The surface that this binder covered is built from short helical stretches and the loops beside them, and it mixes lysines and arginines with small polar residues, a tryptophan and a tyrosine. It belongs to a conserved phage C-terminal domain-containing protein from Sporosarcina. The binder was a 63-residue minibinder with two helices joined by a loop.

Target sequence: ELDVVSVIDYLNDKTTKQFNASSKATARLVTARLREGYSVFDCQKVIDTKAREWLDDPRWQKYLRPSTLFNATNFENYLEESRGIKSPASGPPKPFELDFSKGET

Starting binder sequence: SEEEKEKIKAVLKPITKSLDKLVAEGEQALDNSEEDDEELANYVEDVMFMAVKALQIIDKIDQ

This is the structural model for those sequences.
């Protein structure tokens, strides 16, 4: 489906990877999320959110992949992350857990 | 504490490798199976989800 191709192209663009939209596992995962009523935009938000967290992490960058991002439970959790993070206006430069690092004694 | 982290990482290293392998094998199984076998695919995906969550827990030890 064209929407699956769009989602995977976006992932490849953001991660500089070469996932194949024709992969059986990949197409199934993305198609399932779309059939559940999520949009291509929702898929892009998940990609953006996790790329910000994992792309520069040598341990986690390998999990920026369809099998992780579009797993039903993961996707739902990651989309919630994108929505919660989006709610604050342009706040501090590090919206993630900044308060914890300041008080470390 | 740094010595304890190194010991913990050594104990968990084979588990981490098994979890990484599990995710890779699950992907391969999904690619090799028929797309209309939705129940099987859901079970494999759930196992892979649990593996990723376990890896996240292990990663927090390094933090």
């Amino acid at each position: 489906e064209l929407d699956v191709v769009s989602v995977i192209d976006y992932l490849n663009d953001k991660t500089t990877k070469q996932f194949n939209a024709s992969s059986k596992a990949t197409a199934r995962l993305v198609t399932a999320r779309l059939r559940e009523g999520y949009s291509v935009f929702d898929c892009q938000k998940v990609i953006d959110t996790k790329a910000r967290e994992w792309l520069d992490d040598p341990r986690w960058q390998k999990y920026l992949r369809p099998s992780t991002l579009f797993n039903a439970t993961n996707f739902e959790n990651y989309l919630e992350e994108s929505r919660g993070i989006k709610s604050p206006a342009s706040g501090p430069p590090k919206p993630f857990e900044l308060d914890f690092s300041k008080g470390e004694t | 504490s740094e010595e304890e982290k190194e010991k913990i990482k050594a104990v968990l290293k084979p588990i981490t490798k098994s979890l990484d392998k599990l995710v890779a094998e699950g992907e391969q199984a999904l690619d090799n199976s028929e797309e209309d076998d939705e129940e099987l695919a859901n079970y494999v995906e759930d196992v892979m989800f649990m593996a990723v969550k376990a890896l996240q827990i292990i990663d927090k030890i390094d933090q």

All structures and outcomes here were predicted by computation, and none was measured in an experiment. Each trial mutated the baseline, meaning the best design up to that point, and was judged against it.

## Trial 1: E27→Y

In the binder's first helix, E27 formed a salt bridge with target R65 and lay against target S67, with a hydrogen bond to it. With E27→Y applied, binding was predicted to weaken.

The variant could not be placed reliably on the target, so its contacts were unknown. Removing the charge that paired with R65, or adding a rigid ring, may have been responsible. The starting design remained the baseline.

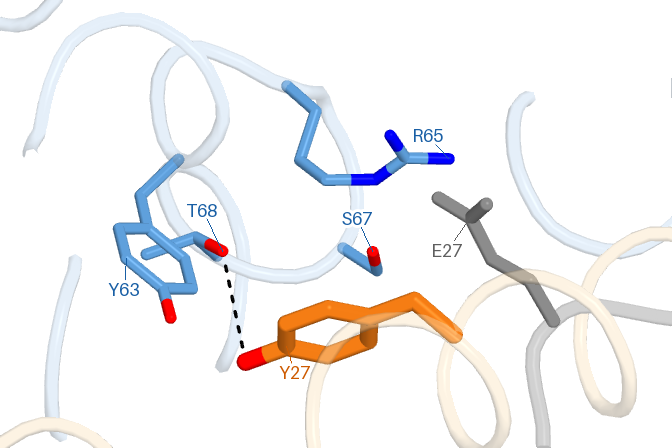
E27→Y near target Y63, R65, S67 and T68, with the old side chain in gray, the new one in orange and target residues in blue. These views use one predicted model apiece and draw its polar contacts as dashes; a bond that most other predictions lack is treated as absent in the text.

## Trial 2: D31→F and E35→P

Binder D31, in the first helix, hydrogen-bonded to target S23 and the backbone of target A25, while the binder's loop residue E35 had no consistent partner. Together, D31→F and E35→P were predicted to be detrimental to binding.

No dependable bound structure emerged. A phenyl ring cannot make aspartate's hydrogen bonds, and proline restricts a loop's shape, so either mutation could have contributed. Neither was kept.

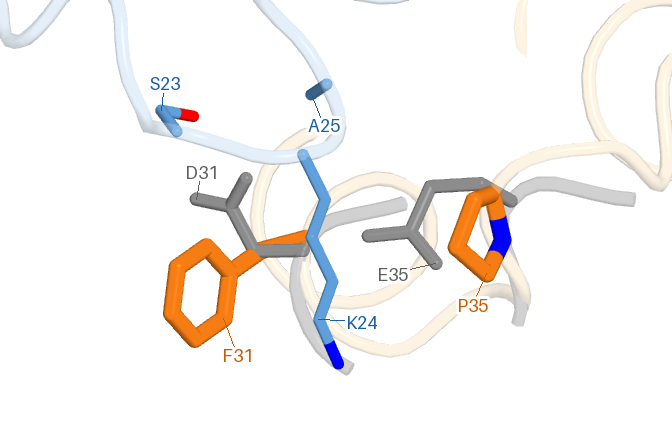
D31→F and E35→P, overlaid on the earlier design's pose, with target S23, K24 and A25.

## Trial 3: M48→D

M48, in the binder's second helix, only grazed target S67. The M48→D mutation greatly boosted predicted affinity.

D48 formed a salt bridge with target R65 and nestled against target S67 and T68, hydrogen-bonding to both. A short carboxylate probably suited this arginine and its neighboring hydroxyls far better than a nonpolar methionine did.

The binder also shifted on the target. Its D20 gained a salt bridge to R65 and packing against target Y63, while its V23 left Y63. Binder E27 gave up its R65 salt bridge and S67 packing and came to rest against target A25. M48→D was carried forward in the new baseline.

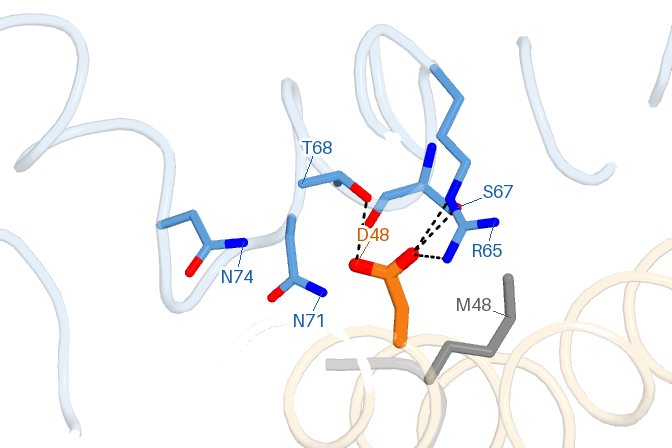
M48→D with target R65, S67, T68, N71 and N74, the old binder overlaid on the new pose.

## Trial 4: D20→E

Binder D20, in the first helix, now paired with target K62 and R65, and met target Y63 through packing and a hydrogen bond. As far as predicted binding went, D20→E was highly detrimental.

E20 retained the K62 and Y63 contacts but lost the salt bridge to R65. The charge was unchanged, so the extra methylene probably put the carboxylate in a less useful place. D20 stayed.

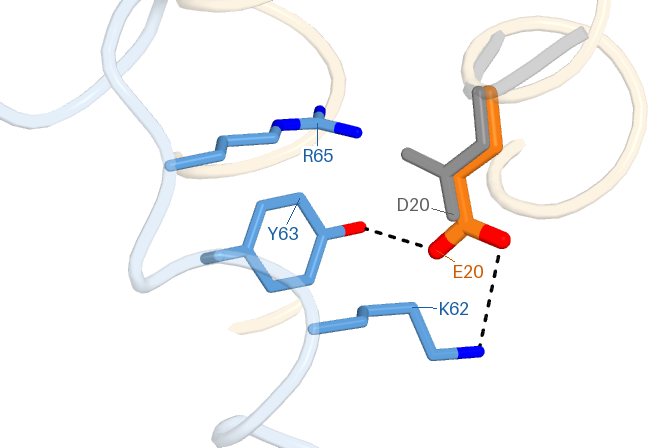
D20→E beside target K62, Y63 and R65.

## Trial 5: E34→S and E45→S

E34, in the binder's loop, brushed target K24. E45, in its second helix, leaned on target L29 and N71, hydrogen-bonded to N71 through its own backbone, and also bonded to the backbone of target A72. What E34→S and E45→S produced was weaker predicted binding.

S34 remained marginal. S45 kept the backbone bond and added a hydrogen bond to N71, but lost the packing and the A72 bond. Serine may have been too short here, although the paired mutations left that uncertain. Both were dropped.

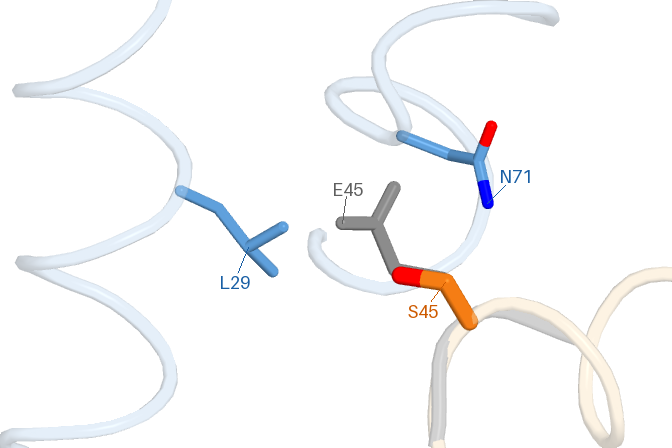
E45→S with target L29 and N71, the old binder overlaid on the new pose.

## Trial 6: D62→Q

Near the end of the binder's second helix, D62 formed a salt bridge with target R59. Relative to the baseline, D62→Q was predicted to make a much poorer binder.

Q62 hardly reached R59, and a new salt bridge between binder E45 and target R28 apparently did not compensate. This suggested that a charge pair can matter even at the edge of an interface. D62 was retained.

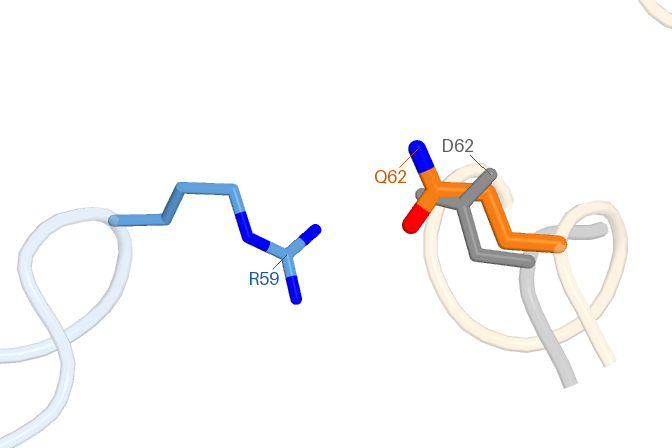
D62→Q with target R59, the old binder overlaid on the new pose.

## Trial 7: D48→Q

Binder D48 held target R65 by a salt bridge and target S67 and T68 by hydrogen bonds. Once D48→Q was applied, binding was expected to weaken sharply.

Q48 still lay against S67 and T68 and hydrogen-bonded to target T68 and N71, but the salt bridge and the S67 bond were gone. Binder E27 took up R65, and binder E45 lost its bond to target A72. A longer, neutral side chain seemed a poor substitute, and the baseline stood.

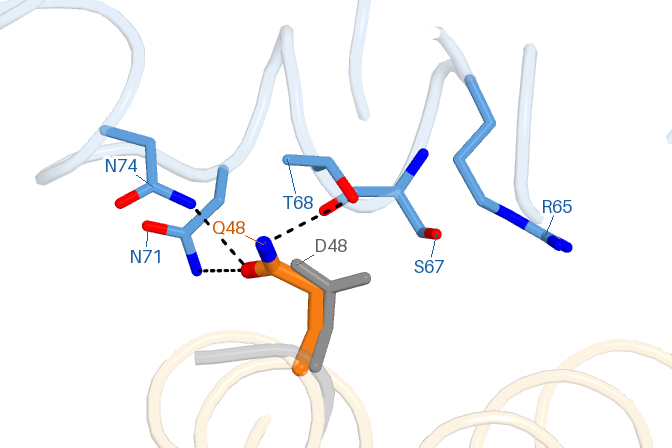
D48→Q among target R65, S67, T68, N71 and N74.

## Trial 8: D20→W and E45→K

Binder D20 engaged target K62, Y63 and R65, while binder E45 contacted target L29, N71 and A72. D20→W with E45→K was computed to be very harmful to binding.

The variant had no trustworthy placement. Losing two acids and adding a lysine plausibly worked against this basic surface, as might tryptophan's bulk, but the effects could not be separated. The pair was discarded.

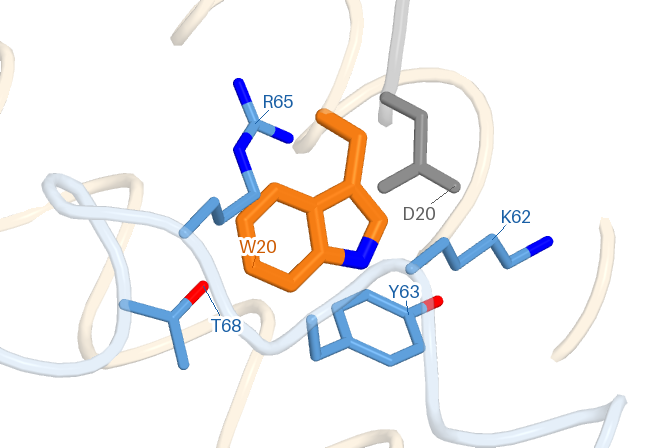
D20→W with target K62, Y63, R65 and T68.

## Trial 9: D48→K

The carboxylate of binder D48 faced target R65, S67 and T68. The D48→K mutation severely compromised predicted affinity.

How this variant would sit was unresolved. Lysine would bring a long, positive side chain toward R65, probably replacing attraction with repulsion. D48 was kept.

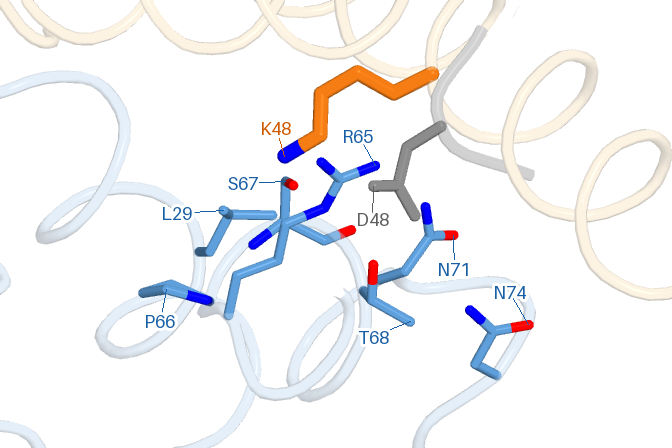
D48→K, overlaid on the earlier design's pose, with target residues including R65, S67 and T68.

## Trial 10: D48→Y and D62→R

Binder D48 and D62 formed salt bridges with target R65 and R59, respectively. For modelled binding, the combination of D48→Y and D62→R was strongly detrimental.

No reliable contacts could be assigned. Both acids were gone, and the new arginine may have repelled R59, though each mutation's share was unknown. Neither went forward.

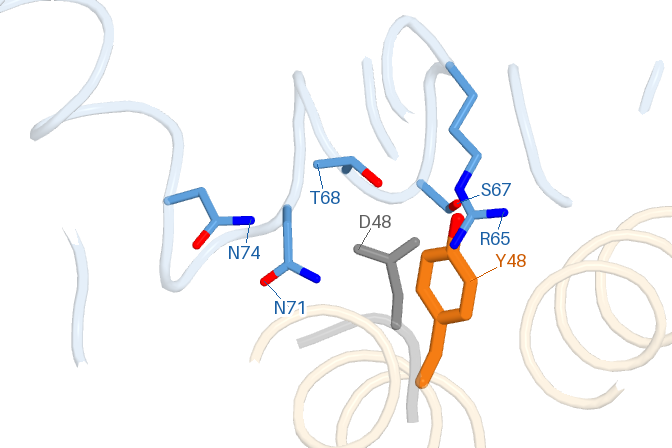
D48→Y, overlaid on the earlier design's pose, with target R65, S67, T68, N71 and N74.

## Trial 11: D48→Y and K53→A

Binder D48 sat against target R65, S67 and T68, whereas K53, on the same binder helix, made no lasting target contact. D48→Y and K53→A produced far weaker predicted binding.

Again the bound arrangement was uncertain. Tyrosine was the likelier cause, since it replaced a well-connected acid with a large neutral ring, but an indirect effect of K53→A could not be excluded. The baseline was unchanged.

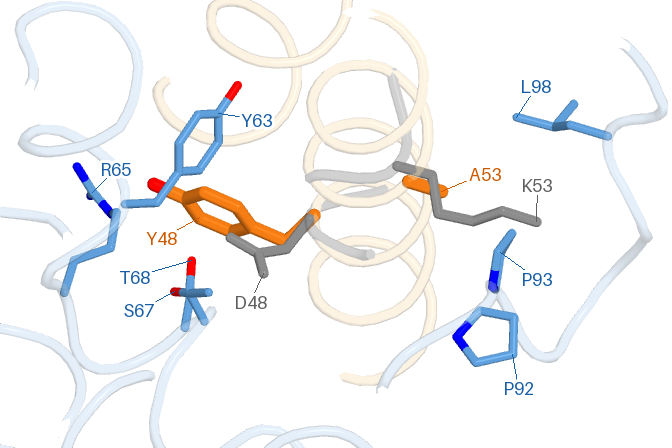
D48→Y and K53→A, with target residues including Y63, R65, S67 and T68.

## Trial 12: D31→W and D36→N

Binder D31 rested on target S23, hydrogen-bonding to it and to the backbone of target K24 and A25. D36, in the binder's loop, only skimmed target R28. Compared with the baseline, D31→W and D36→N made a much poorer binder in the prediction.

The variant found no convincing position and was set aside. Aspartate is well suited to accepting backbone hydrogen bonds at the start of a helix, where K24 and A25 lie. Losing that fit could explain both trials with an aromatic residue at binder position 31, although neither changed it alone.

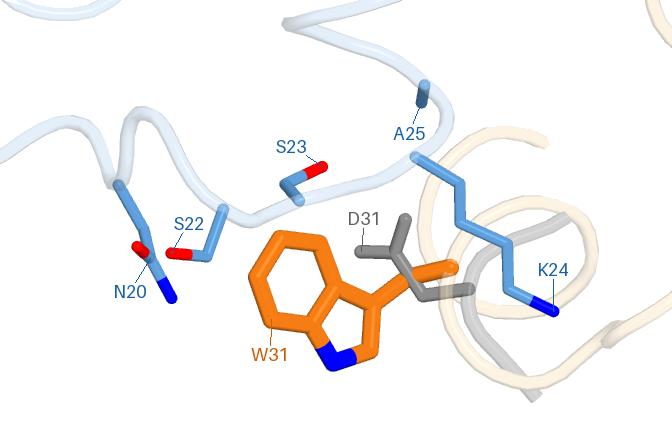
D31→W, overlaid on the earlier design's pose, with target N20, S22, S23, K24 and A25.

## Trial 13: E27→M and F49→V

Binder E27 lay against target A25, and F49, in the binder's second helix, against target T73. When E27→M and F49→V were applied, binding was predicted to strengthen.

M27 reached across target A25, L29 and S67, and V49 kept the T73 contact, while binder A51 lost its packing against target Y63. With binder D20 and D48 now serving target R65, position 27 may have been free to trade charge for flexible, nonpolar packing. The valine could also have helped, so neither mutation earned sole credit. Both joined M48→D in the new baseline.

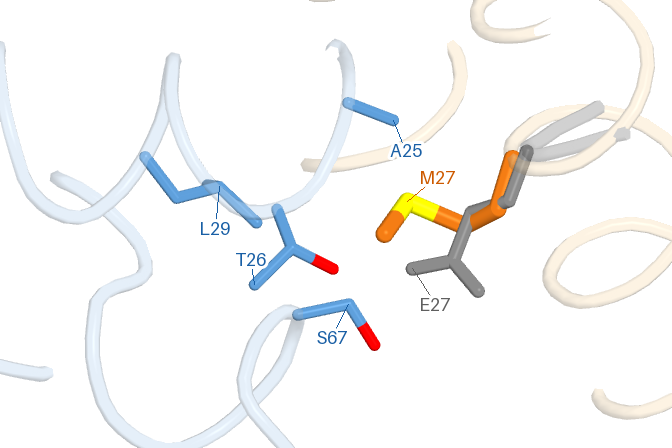
E27→M beside target A25, T26, L29 and S67.

## Trial 14: D48→N

In this baseline, binder D48 still paired with target R65 and hydrogen-bonded to target S67 and T68. D48→N was predicted to be highly detrimental to binding.

N48 bonded to target T68 and N74 but let go of R65 and S67. Binder D36 also lost a salt bridge to target R28, and binder E45 and V49 lost their packing against target N71 and T73. Asparagine is nearly the size of aspartate, so the result pointed to the charged carboxylate as the important feature. D48 stayed.

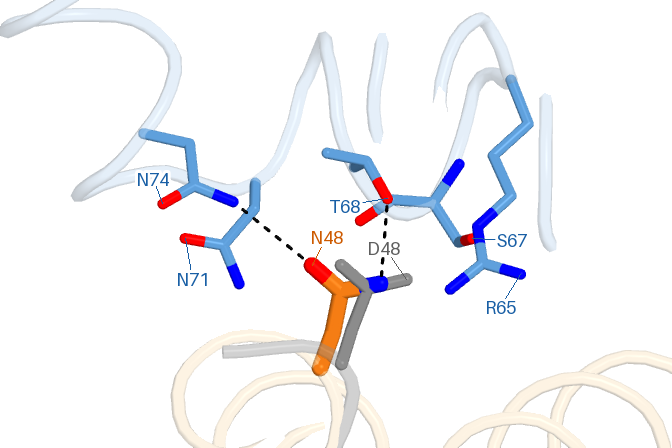
D48→N among target R65, S67, T68, N71 and N74.

## Trial 15: V52→I

V52, in the binder's second helix, sat against the target's aromatic W60 and Y63. The V52→I mutation left predicted affinity about the same.

I52 kept both partners and also reached target T68. The site apparently had room for an extra carbon but gained little from it, so added contact did not guarantee improvement. The baseline kept V52.

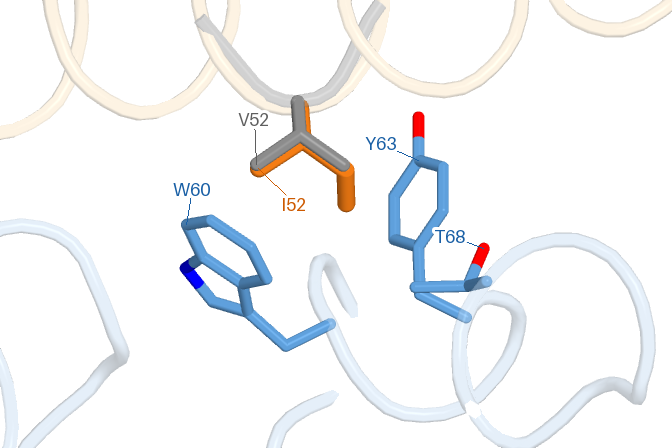
V52→I with target W60, Y63 and T68, the old binder overlaid on the new pose.

## Trial 16: S33→D and D48→N

The backbone of S33, in the binder's loop, hydrogen-bonded to target K24, while binder D48 engaged target R65, S67 and T68. As far as computed binding went, S33→D with D48→N was very damaging.

D33 preserved the backbone bond. N48 again bonded to target T68 and N74 without R65 or S67, and binder E45 and V49 again lost packing. The resemblance to D48→N alone suggested that an acid added in the loop could not replace the one at position 48. Neither mutation was kept.

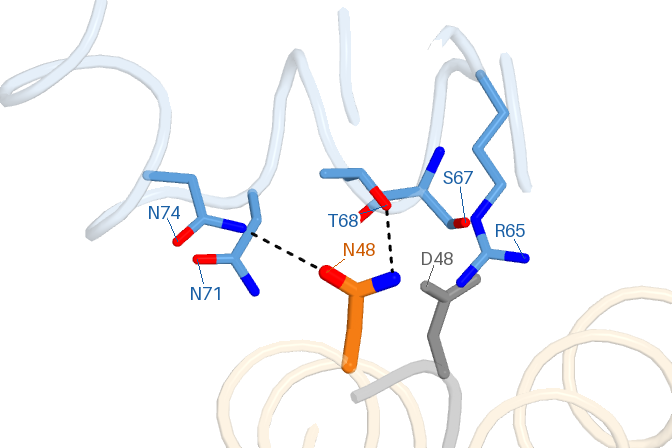
D48→N with target R65, S67, T68, N71 and N74.

## Trial 17: D48→G

Binder D48 reached target R65, S67 and T68 from the middle of the second helix. What D48→G produced was much weaker modelled binding.

G48 had no persistent target contact. Binder E45 gained a hydrogen bond to target N71 but stopped packing against it, and binder V49 and V52 lost their packing against target T73 and Y63, respectively. Removing the side chain probably unsettled its neighbors, and glycine may also have loosened the helix. The mutation was dropped.

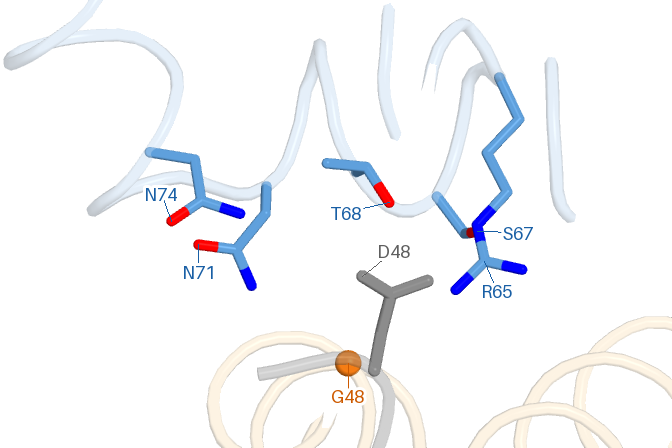
D48→G near target R65, S67, T68, N71 and N74.

## Trial 18: E38→Q

Early in the binder's second helix, E38 made only glancing contact with target R28. Relative to the baseline, E38→Q gave a roughly equivalent binder in the prediction.

Q38 hydrogen-bonded to R28. The glutamate had formed no salt bridge, which may explain why its charge was dispensable. With no clear gain, E38 remained.

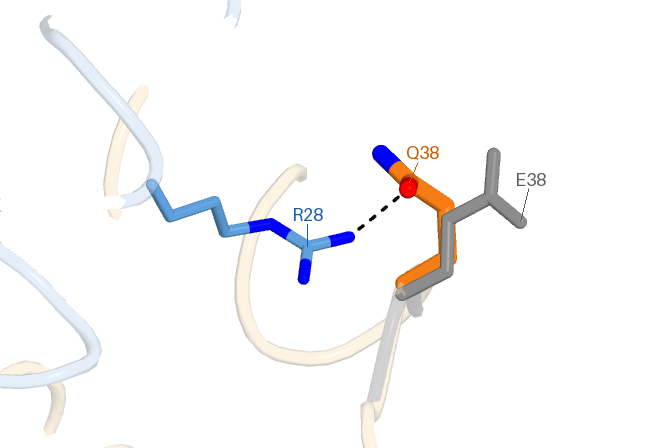
E38→Q with target R28, the old binder overlaid on the new pose.

## Trial 19: V52→A and Q56→N

Binder V52 touched target W60 and Y63, and binder Q56, a helical turn further on, also lay against W60. With V52→A and Q56→N applied, binding was expected to weaken greatly.

Both shorter residues still reached W60, but A52 lost Y63, which binder A51 now contacted. Thinner packing over the aromatic patch was a plausible cause, although neither mutation was tested alone. Both were discarded.

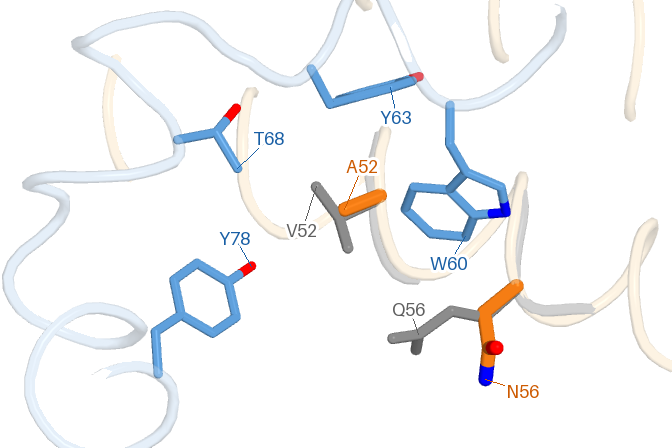
V52→A and Q56→N with target W60, Y63, T68 and Y78.

## The resulting design

The best design was the baseline established in trial 13, carrying E27→M, M48→D and F49→V. It was predicted to bind far better than the starting design, and its interface was modelled with confidence.

Final binder sequence: SEEEKEKIKAVLKPITKSLDKLVAEGMQALDNSEEDDEELANYVEDVDVMAVKALQIIDKIDQ

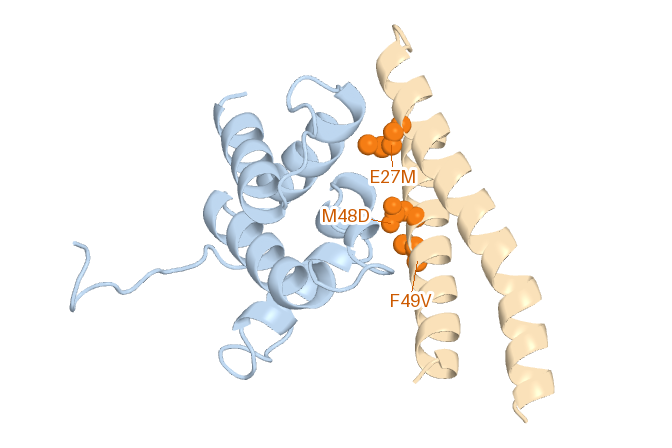
The whole final complex, with the target in pale blue, the binder in pale orange and the side chains that differ from the start as orange spheres.

## What this target wants from a binder

Above all, the predictions favored aspartate at binder position 48, where it met target R65, S67 and T68 together. Methionine, asparagine, glutamine, lysine and glycine all fared far worse there, as did both variants containing tyrosine. The predictions also favored aspartate over glutamate at binder position 20, facing target K62, Y63 and R65, and an acid at position 62, facing target R59.

Evidence from paired mutations was less direct. It supported keeping binder D31 against target S23, K24 and A25, and the long side chain of binder E45 against target L29 and N71. Once D48 was present, methionine at position 27 together with valine at 49 was preferred. Over target W60 and Y63, valine and isoleucine served about equally at binder position 52, with binder L55 and Q56 alongside, while position 38 accepted glutamate or glutamine.

The predictions argued against neutralizing, reversing or lengthening the binder's key acids, replacing them with aromatic rings, or shortening positions 52 and 56 together. They favored precisely placed carboxylates for the target's basic and hydrogen-bonding groups, supported by close nonpolar packing.